Researcher: A histidine sits on a strand of our target, the uncharacterized peptidase Lin0382 from Listeria innocua serovar 6a, close to where a 63-residue minibinder is modelled to dock.

The target sequence is: MKNLFLTSSFKDVVPLFTEFESNLQGKTVTFIPTASTVEEVVFYVEAGKKALEKLGLFVVELDVATESLDHIAATLRKNDFIYVTGGNTFFLLQELKRTGADKLILEEIAAGKLYIGESAGAVITSPNIAYIQSMDSPKKAEQLTNYDALNLVDFCTLPHYNNIPFKKITQKIVADYTKSLKMHPISNHEAILVRDEEVITKLANGKTD

The starting binder is: MRTAAEMVREAVEDLKKGKVVEIRIQFLRKEPTPEEAAEYKEIARKDGFKLTVSGRTITIKPA

A model of the two together, with the target as the first chain:
Amino acid sequence: MKNLFLTSSFKDVVPLFTEFESNLQGKTVTFIPTASTVEEVVFYVEAGKKALEKLGLFVVELDVATESLDHIAATLRKNDFIYVTGGNTFFLLQELKRTGADKLILEEIAAGKLYIGESAGAVITSPNIAYIQSMDSPKKAEQLTNYDALNLVDFCTLPHYNNIPFKKITQKIVADYTKSLKMHPISNHEAILVRDEEVITKLANGKTD
Amino acid sequence: MRTAAEMVREAVEDLKKGKVVEIRIQFLRKEPTPEEAAEYKEIARKDGFKLTVSGRTITIKPA
């Protein structure tokens, strides 16, 4: 059974997550910050980690770029959930393919393990990531020759839609690709909830203080 | 295997909780028939929500 929670900004949609997955206390999360390791600005990594910890989850960091495949497999299998952070989507895809972690993640999701994707972590679930290259630089992934991605959904998630500082660029991406791709833009306060073939998008109440 | 009607009823209950202001049920297998759309709209209306259908997507938000 496929279970995906896809977001732009996990900290801004925590109430949607707690409704999607109950009984969080004491559960463990394989936290994959690999996409962020080639970025200069990474505040969202710590923010996501803190949000998970406030929910009672134990966070186990795993940078797939620097770990052996055996260790990646053991960590993914041991923990209850998978969380993939934002950062450079092309670098993330390169390292997942290079290490074989892409196949391991797909196996764990197919076994029913919850996948949480933030920004690049949401984009990577698309069939192909070429559409994101004006937001993320492919130059961070010089060895990546094929932009086919995890293909967990048949739509192309576009995070940070209409949110500063991405308002102009996300609108342009939609304009450029909407005739050729199944675009699914989401703001920082939206999440895409996937259960097998059911796709539900929820907008969080920003007025709840 | 949930039906679209079941998903609409659940979505309305979620909206009533106040943590969510809009729900989109997307990529349905088939576009709702006029009769199905009318049923879903009435489910939403009873609790003060507006439901619209666009192709294979149902949107529910405050009236």

How do they meet?

Modeller: All structures and outcomes here come from computation, with none measured by experiment. The binder's first strand and the loop before it pair with the target's Val199, Thr201, Leu203 and Asn205 through backbone hydrogen bonds. The histidine, His184, touches binder Gln26 and Phe27.

Researcher: With that binder as the parent sequence, what do Lys19Tyr and Arg24Ser do?

Modeller: The candidate ranks worse. Binder Tyr19 adds contacts with target Pro15, Leu16 and Glu19 and a hydrogen bond to Lys202, but Ser24 gives up arginine's salt bridge to target Glu190. Losing positive charge near that glutamate may outweigh the added packing, though neither mutation is isolated.

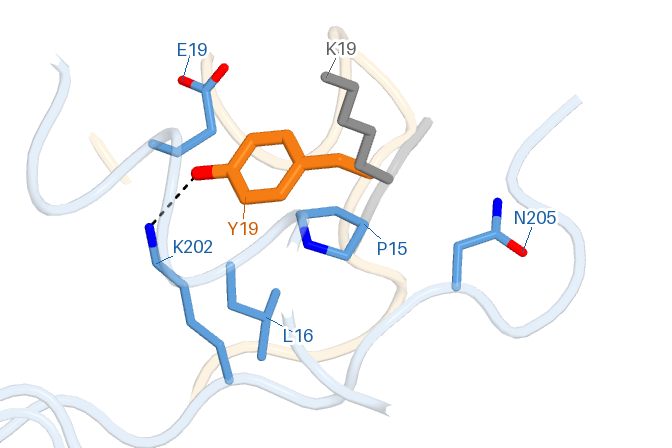
Binder Lys19Tyr, with the old side chain gray and the new one orange, beside target Pro15, Leu16, Glu19 and Lys202 in blue. Each close-up shows one of several predicted models, with close polar atoms joined by dashes; the text counts only contacts that most of the models share.

Researcher: What about Val21Ile with Phe27Asp?

Modeller: This ranks far better and becomes the parent sequence. Ile21 keeps valine's contacts with target Leu203 and Asn205. Phe27 lies against target Phe155, Lys182, His184 and Val199, whereas Asp27 forms a salt bridge with Lys182 and a hydrogen bond to His184. A carboxylate seems to suit these polar partners despite the nearby target Asp154, although the mutations share the credit.

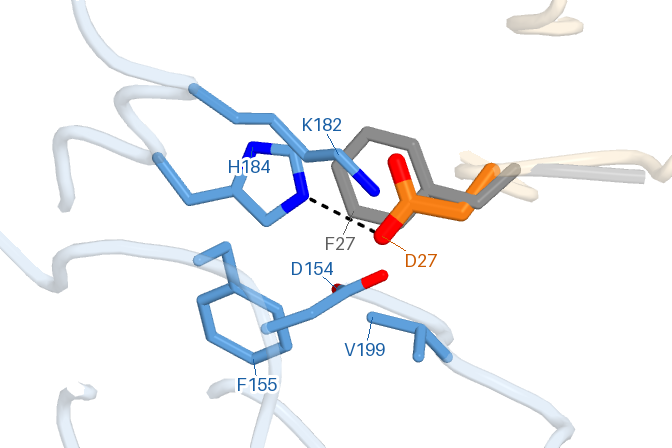
Binder Phe27Asp among target Asp154, Phe155, Lys182 and His184.

Researcher: And Ile21Thr, Gln26Leu and Asp27Asn together?

Modeller: That is probably a poorer predicted binder, so it is set aside. Thr21 stops packing against target Leu203, and Leu26 cannot make glutamine's side-chain hydrogen bonds to target His184 and Thr201. Asn27 hydrogen-bonds to target Asp154 and Lys182 but loses the salt bridge and the His184 bond. Any of these losses could contribute.

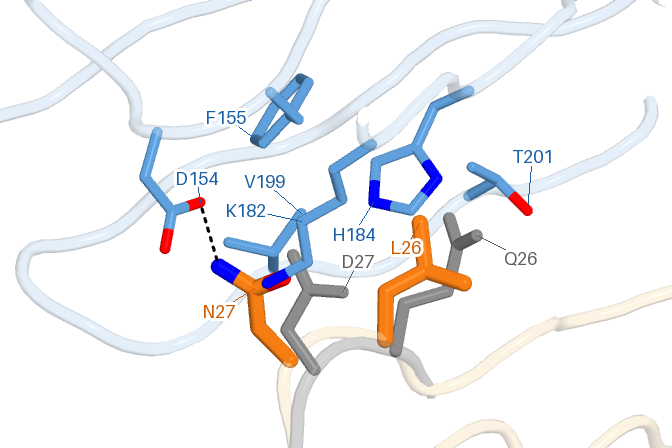
Binder Asp27Asn and Gln26Leu near target Asp154, Lys182, His184 and Thr201.

Researcher: How do Val20Gly and Gln26Ala fare?

Modeller: They make the candidate far less likely to bind, by the model. No reliable docked arrangement emerges, so new contacts cannot be described. Glycine removes the side chain resting on target Lys202 and may loosen the binder's loop, while alanine lacks the amide that reaches target His184 and Thr201.

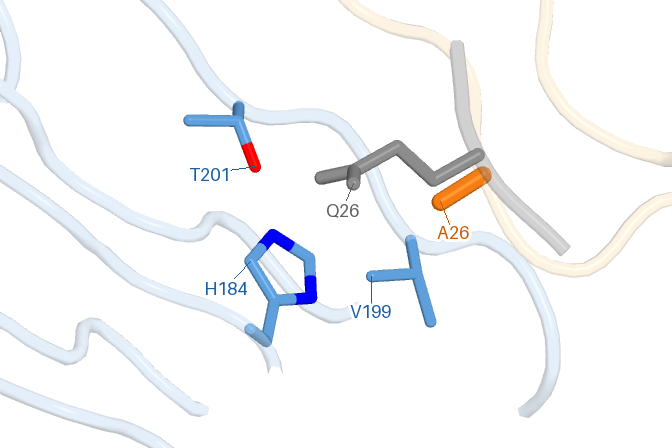
Binder Gln26Ala with target His184, Val199 and Thr201.

Researcher: Suppose Ile21Thr comes with Arg24Lys.

Modeller: The pair is predicted to diminish binding. Both positions keep their backbone hydrogen bonds, but Thr21 loses the packing against target Leu203, and the shorter Lys24 makes no salt bridge to target Glu190. Binder Arg56 also ends up near the similarly charged target Lys182. Which change costs most is unclear.

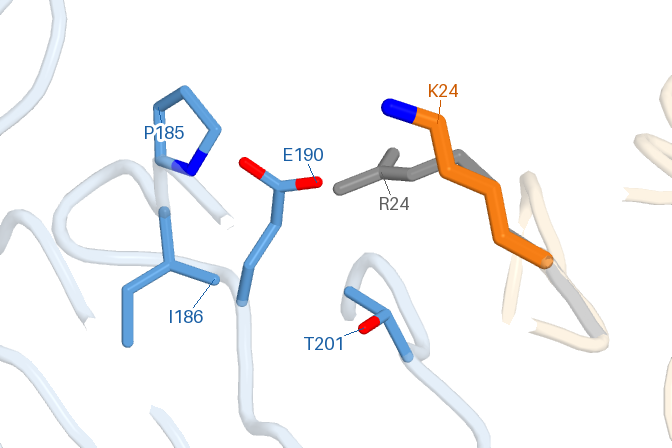
Binder Arg24Lys near target Glu190 and Thr201.

Researcher: What happens with Met7Tyr and Gln26Tyr?

Modeller: That candidate ranks far worse, and the model cannot place it with confidence. In the parent sequence, Met7 touches target Glu198 and Gln26 links target His184 and Thr201. A bulky ring may fit poorly where that amide sits, but either tyrosine could be responsible.

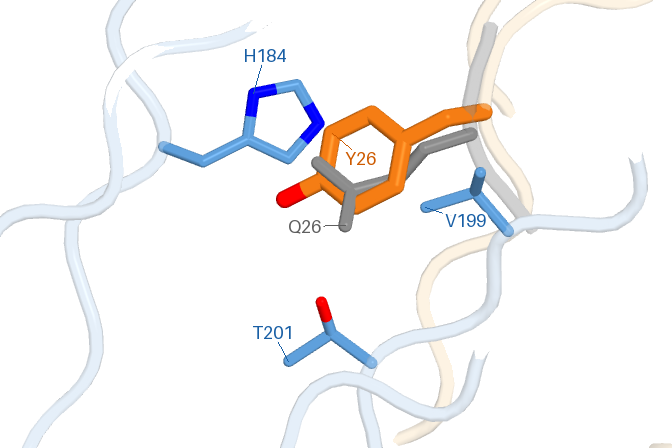
Binder Gln26Tyr beside target His184, Val199 and Thr201.

Researcher: And Lys19Val with Ile21Met?

Modeller: It is a poorer predicted binder. Val19 gains contact with target Pro15 and Glu19, and Met21 extends to target Ala204. However, binder Gln26 loses its hydrogen bond to target His184, and binder Arg56 approaches target Lys182. These distant changes may outweigh the extra packing.

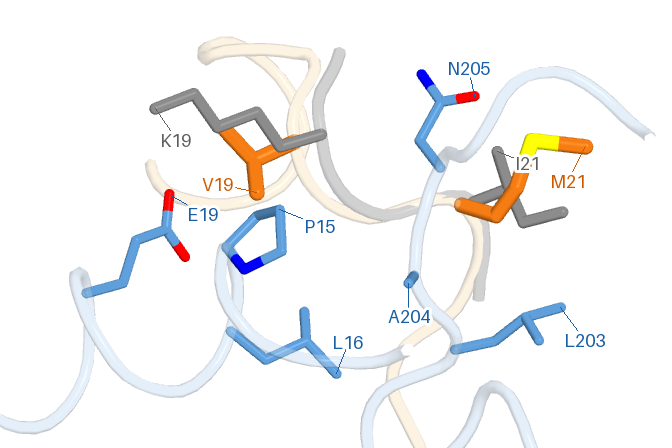
Binder Lys19Val and Ile21Met with target Pro15, Glu19, Leu203 and Ala204.

Researcher: What comes of Lys19Asn, Arg24Lys and Lys30Glu?

Modeller: They rank slightly better, and all three enter the parent sequence. Asn19 keeps the backbone bond to target Asn205 and adds a hydrogen bond to target Glu19. Lys24 gives up the salt bridge to target Glu190, while position 30 makes no lasting contact before or after. The new hydrogen bond may compensate, and the bridge appears dispensable here.

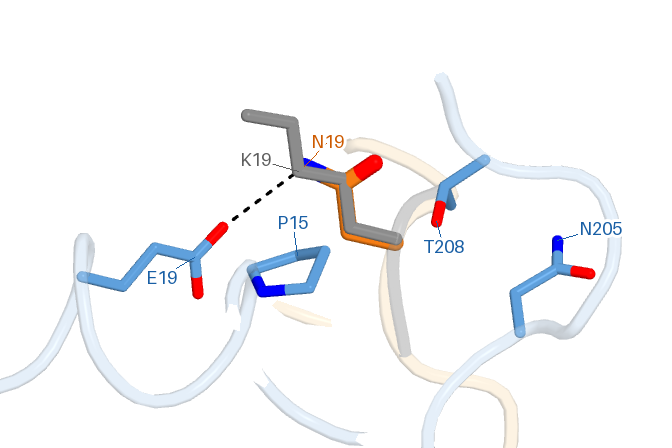
Binder Lys19Asn near target Pro15, Glu19 and Asn205.

Researcher: From there, what do Val20Leu and Lys24Glu do?

Modeller: They are predicted to diminish binding greatly. Leu20 touches target Ala204 as well as Lys202, and Glu24 retains the backbone bond to target Thr201. Yet hydrogen bonds disappear between binder Gly18 and target Asn205, and between binder Asp27 and target His184. Extra bulk at 20, or negative charge near target Glu190, may unsettle both ends of the strand.

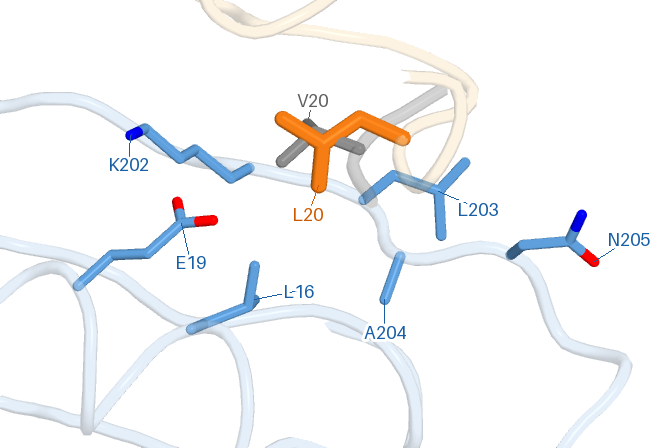
Binder Val20Leu beside target Leu16, Lys202 and Ala204.

Researcher: How about Arg2Lys and Ser54Asp?

Modeller: The ranking is essentially unchanged, and the parent sequence stays. Lysine preserves arginine's positive charge and its salt bridge to target Glu198. Binder position 54, on the second strand, has no consistent target contact with either side chain.

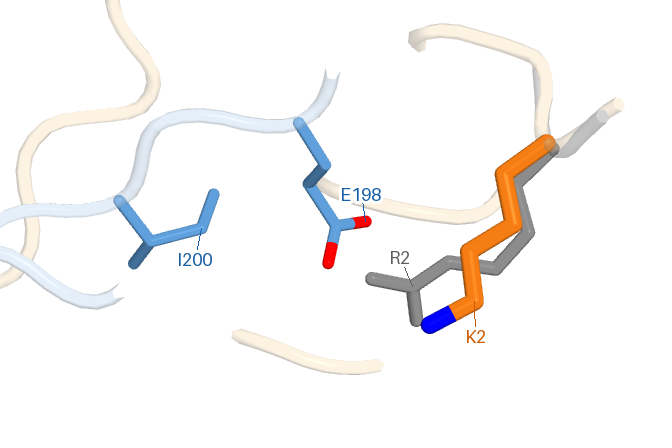
Binder Arg2Lys with target Glu198 and Ile200.

Researcher: And Met7Arg with Ile21Ser?

Modeller: The candidate is about as likely to bind, by the model. Arg7, in the first helix, adds a salt bridge to target Glu198. Ser21 exchanges packing for hydrogen bonds to the backbone of target Leu203 and Ala204, while binder Gln26 loses its bond to target His184. Gains and losses plausibly cancel.

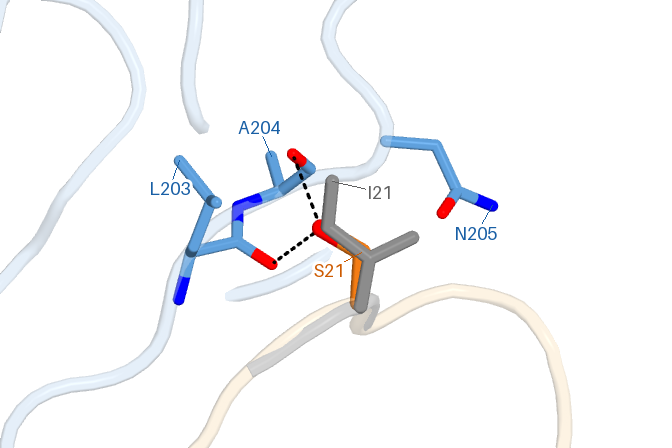
Binder Ile21Ser alongside target Leu203, Ala204 and Asn205.

Researcher: What of Gly18Asn and Asn19Leu?

Modeller: Predicted binding hardly moves. In this binder loop, Asn18 adds a hydrogen bond to target Asn205, while Leu19 replaces the hydrogen bond to target Glu19 with packing. That looks like an even trade.

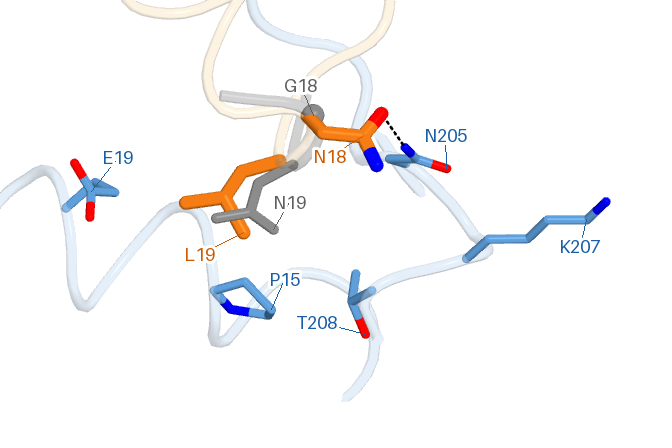
Binder Asn19Leu and Gly18Asn near target Pro15, Glu19 and Asn205.

Researcher: Where do Met7Leu and Ile21Val land?

Modeller: Roughly level with the parent sequence. Leu7 only grazes target Glu198, and Val21 keeps isoleucine's contacts with target Leu203 and Asn205. Since valine returns at little apparent cost, Phe27Asp probably accounts for most of the earlier large gain, though it never appears alone.

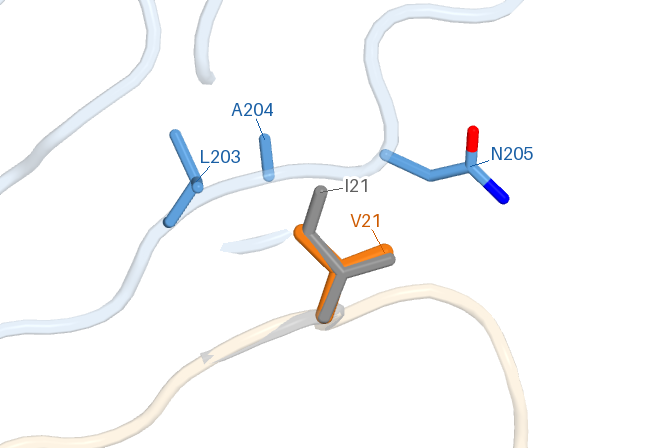
Binder Ile21Val with target Leu203, Ala204 and Asn205.

Researcher: What about Ile21Asp and Ala38Glu?

Modeller: This candidate ranks worse. Asp21 still touches target Leu203 and Asn205 and also reaches Lys207, while position 38, in the binder's second helix, has no stable contact. The contacts do not explain the drop, though holding a charge against leucine may be costly.

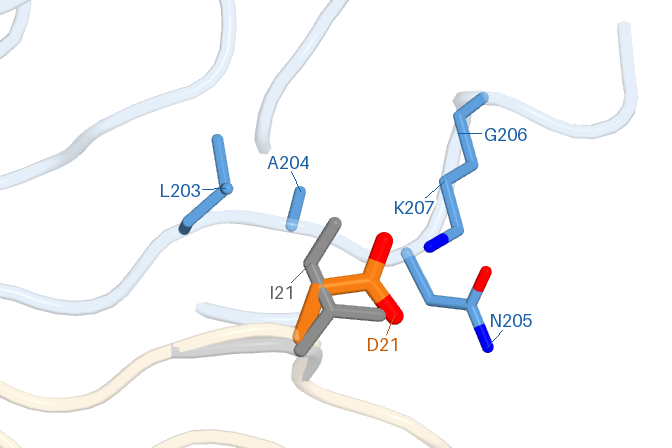
Binder Ile21Asp beside target Leu203, Asn205 and Lys207.

Researcher: And Arg2Glu with Asn19Thr?

Modeller: It is a comparable predicted binder. Thr19 hydrogen-bonds to target Glu19 just as asparagine does. Glu2 replaces the salt bridge to target Glu198 with neighbouring negative charges, so the steady ranking suggests that bridge contributes little.

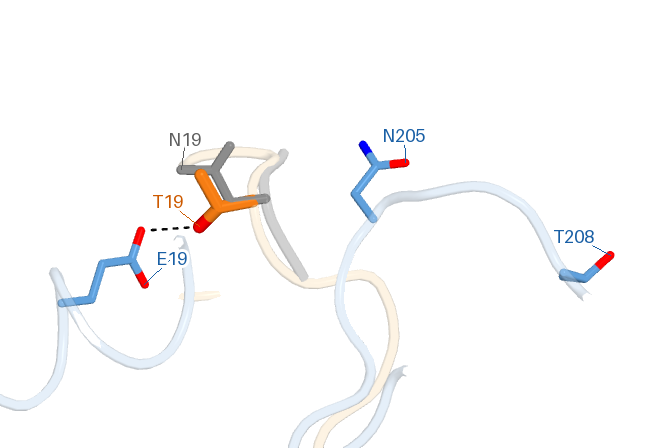
Binder Asn19Thr near target Glu19 and Asn205.

Researcher: What follows from Asn19Tyr and Ile21Phe?

Modeller: They rank about the same. Tyr19 trades its hydrogen bond with target Glu19 for one with Lys202 and lies against target Pro15, Leu16 and Glu19. Phe21 packs against target Leu203 but no longer Asn205. Tyrosine's acceptance here points tentatively to Arg24Ser as the liability in the first candidate.

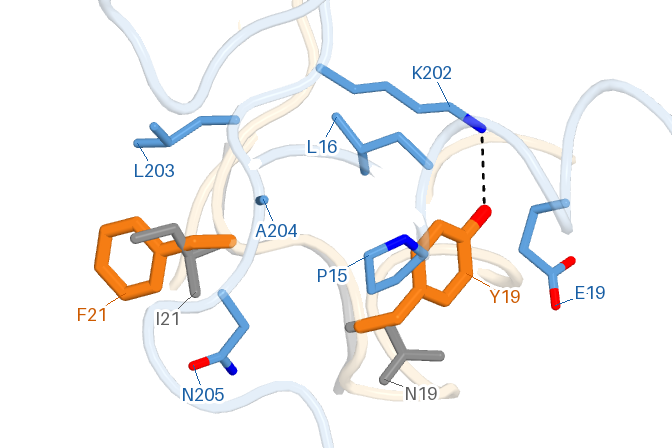
Binder Asn19Tyr and Ile21Phe among target Pro15, Leu16, Glu19, Lys202 and Leu203.

Researcher: How do Gly18Arg and Gln26Glu compare?

Modeller: There is little change in predicted binding. Arg18 keeps the backbone hydrogen bond to target Asn205. Glu26, shaped much like glutamine, still hydrogen-bonds to target His184 and Thr201, which may explain its tolerance even as binder Asp27 loses its own bond to that histidine.

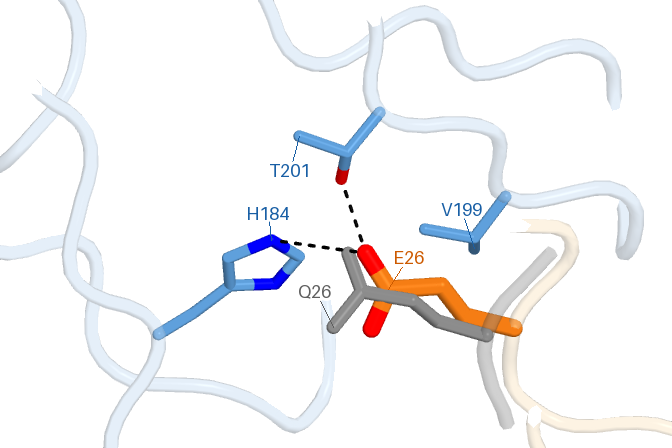
Binder Gln26Glu with target His184, Val199 and Thr201.

Researcher: And Arg2Lys with Val20Ala?

Modeller: These are predicted to boost binding slightly, and both are kept. Lys2 retains the salt bridge to target Glu198 and also packs against it, while Ala20 still touches target Lys202. Binder Asn19 settles against target Pro15 and Glu19, and binder Ile25 against target Ile200. Since Arg2Lys is neutral alongside Ser54Asp, the smaller alanine may be helping the loop seat.

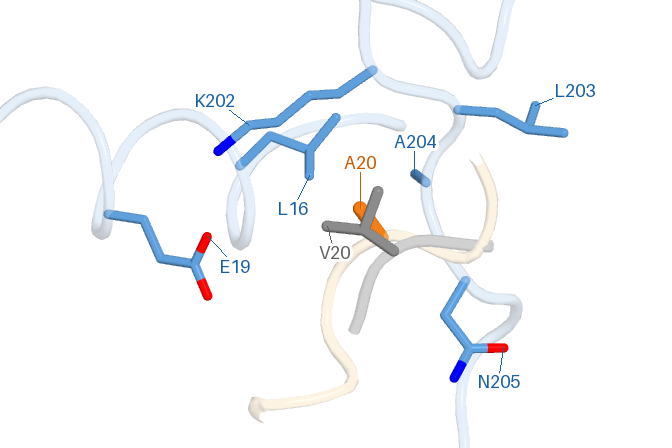
Binder Val20Ala near target Leu16, Glu19 and Lys202.

Researcher: Which candidate is best overall?

Modeller: That one, which ranks far better than the start and has a confidently predicted interface. It carries Arg2Lys, Lys19Asn, Val20Ala, Val21Ile, Arg24Lys, Phe27Asp and Lys30Glu.

Its sequence is: MKTAAEMVREAVEDLKKGNAIEIKIQDLREEPTPEEAAEYKEIARKDGFKLTVSGRTITIKPA

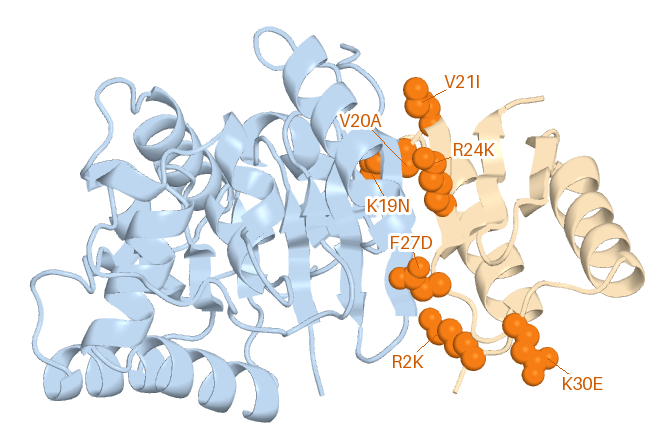
The whole final complex, with the target pale blue, the binder pale orange and side chains that differ from the start as orange spheres.

Researcher: What does this target want from a binder?

Modeller: The predictions favor a strand paired along target Val199 to Asn205, with polar side chains near target His184. That means glutamine or glutamate at binder position 26, bonding to target His184 and Thr201, and aspartate at 27, facing target Lys182. They also favor a small side chain such as alanine at binder position 20, and lysine or arginine at 24. Isoleucine or valine suits 21, though serine and phenylalanine are tolerated, and positions 2, 7, 18 and 19 accept varied chemistry.

Because mutations always come in groups, the cautions are inferences. The predictions lean against alanine, tyrosine and probably leucine at binder position 26, glycine or leucine at 20, serine or glutamate at 24, and aspartate, threonine or methionine at 21. They give little reward for extra packing alone, especially when hydrogen bonds around the target's histidine are lost along the way.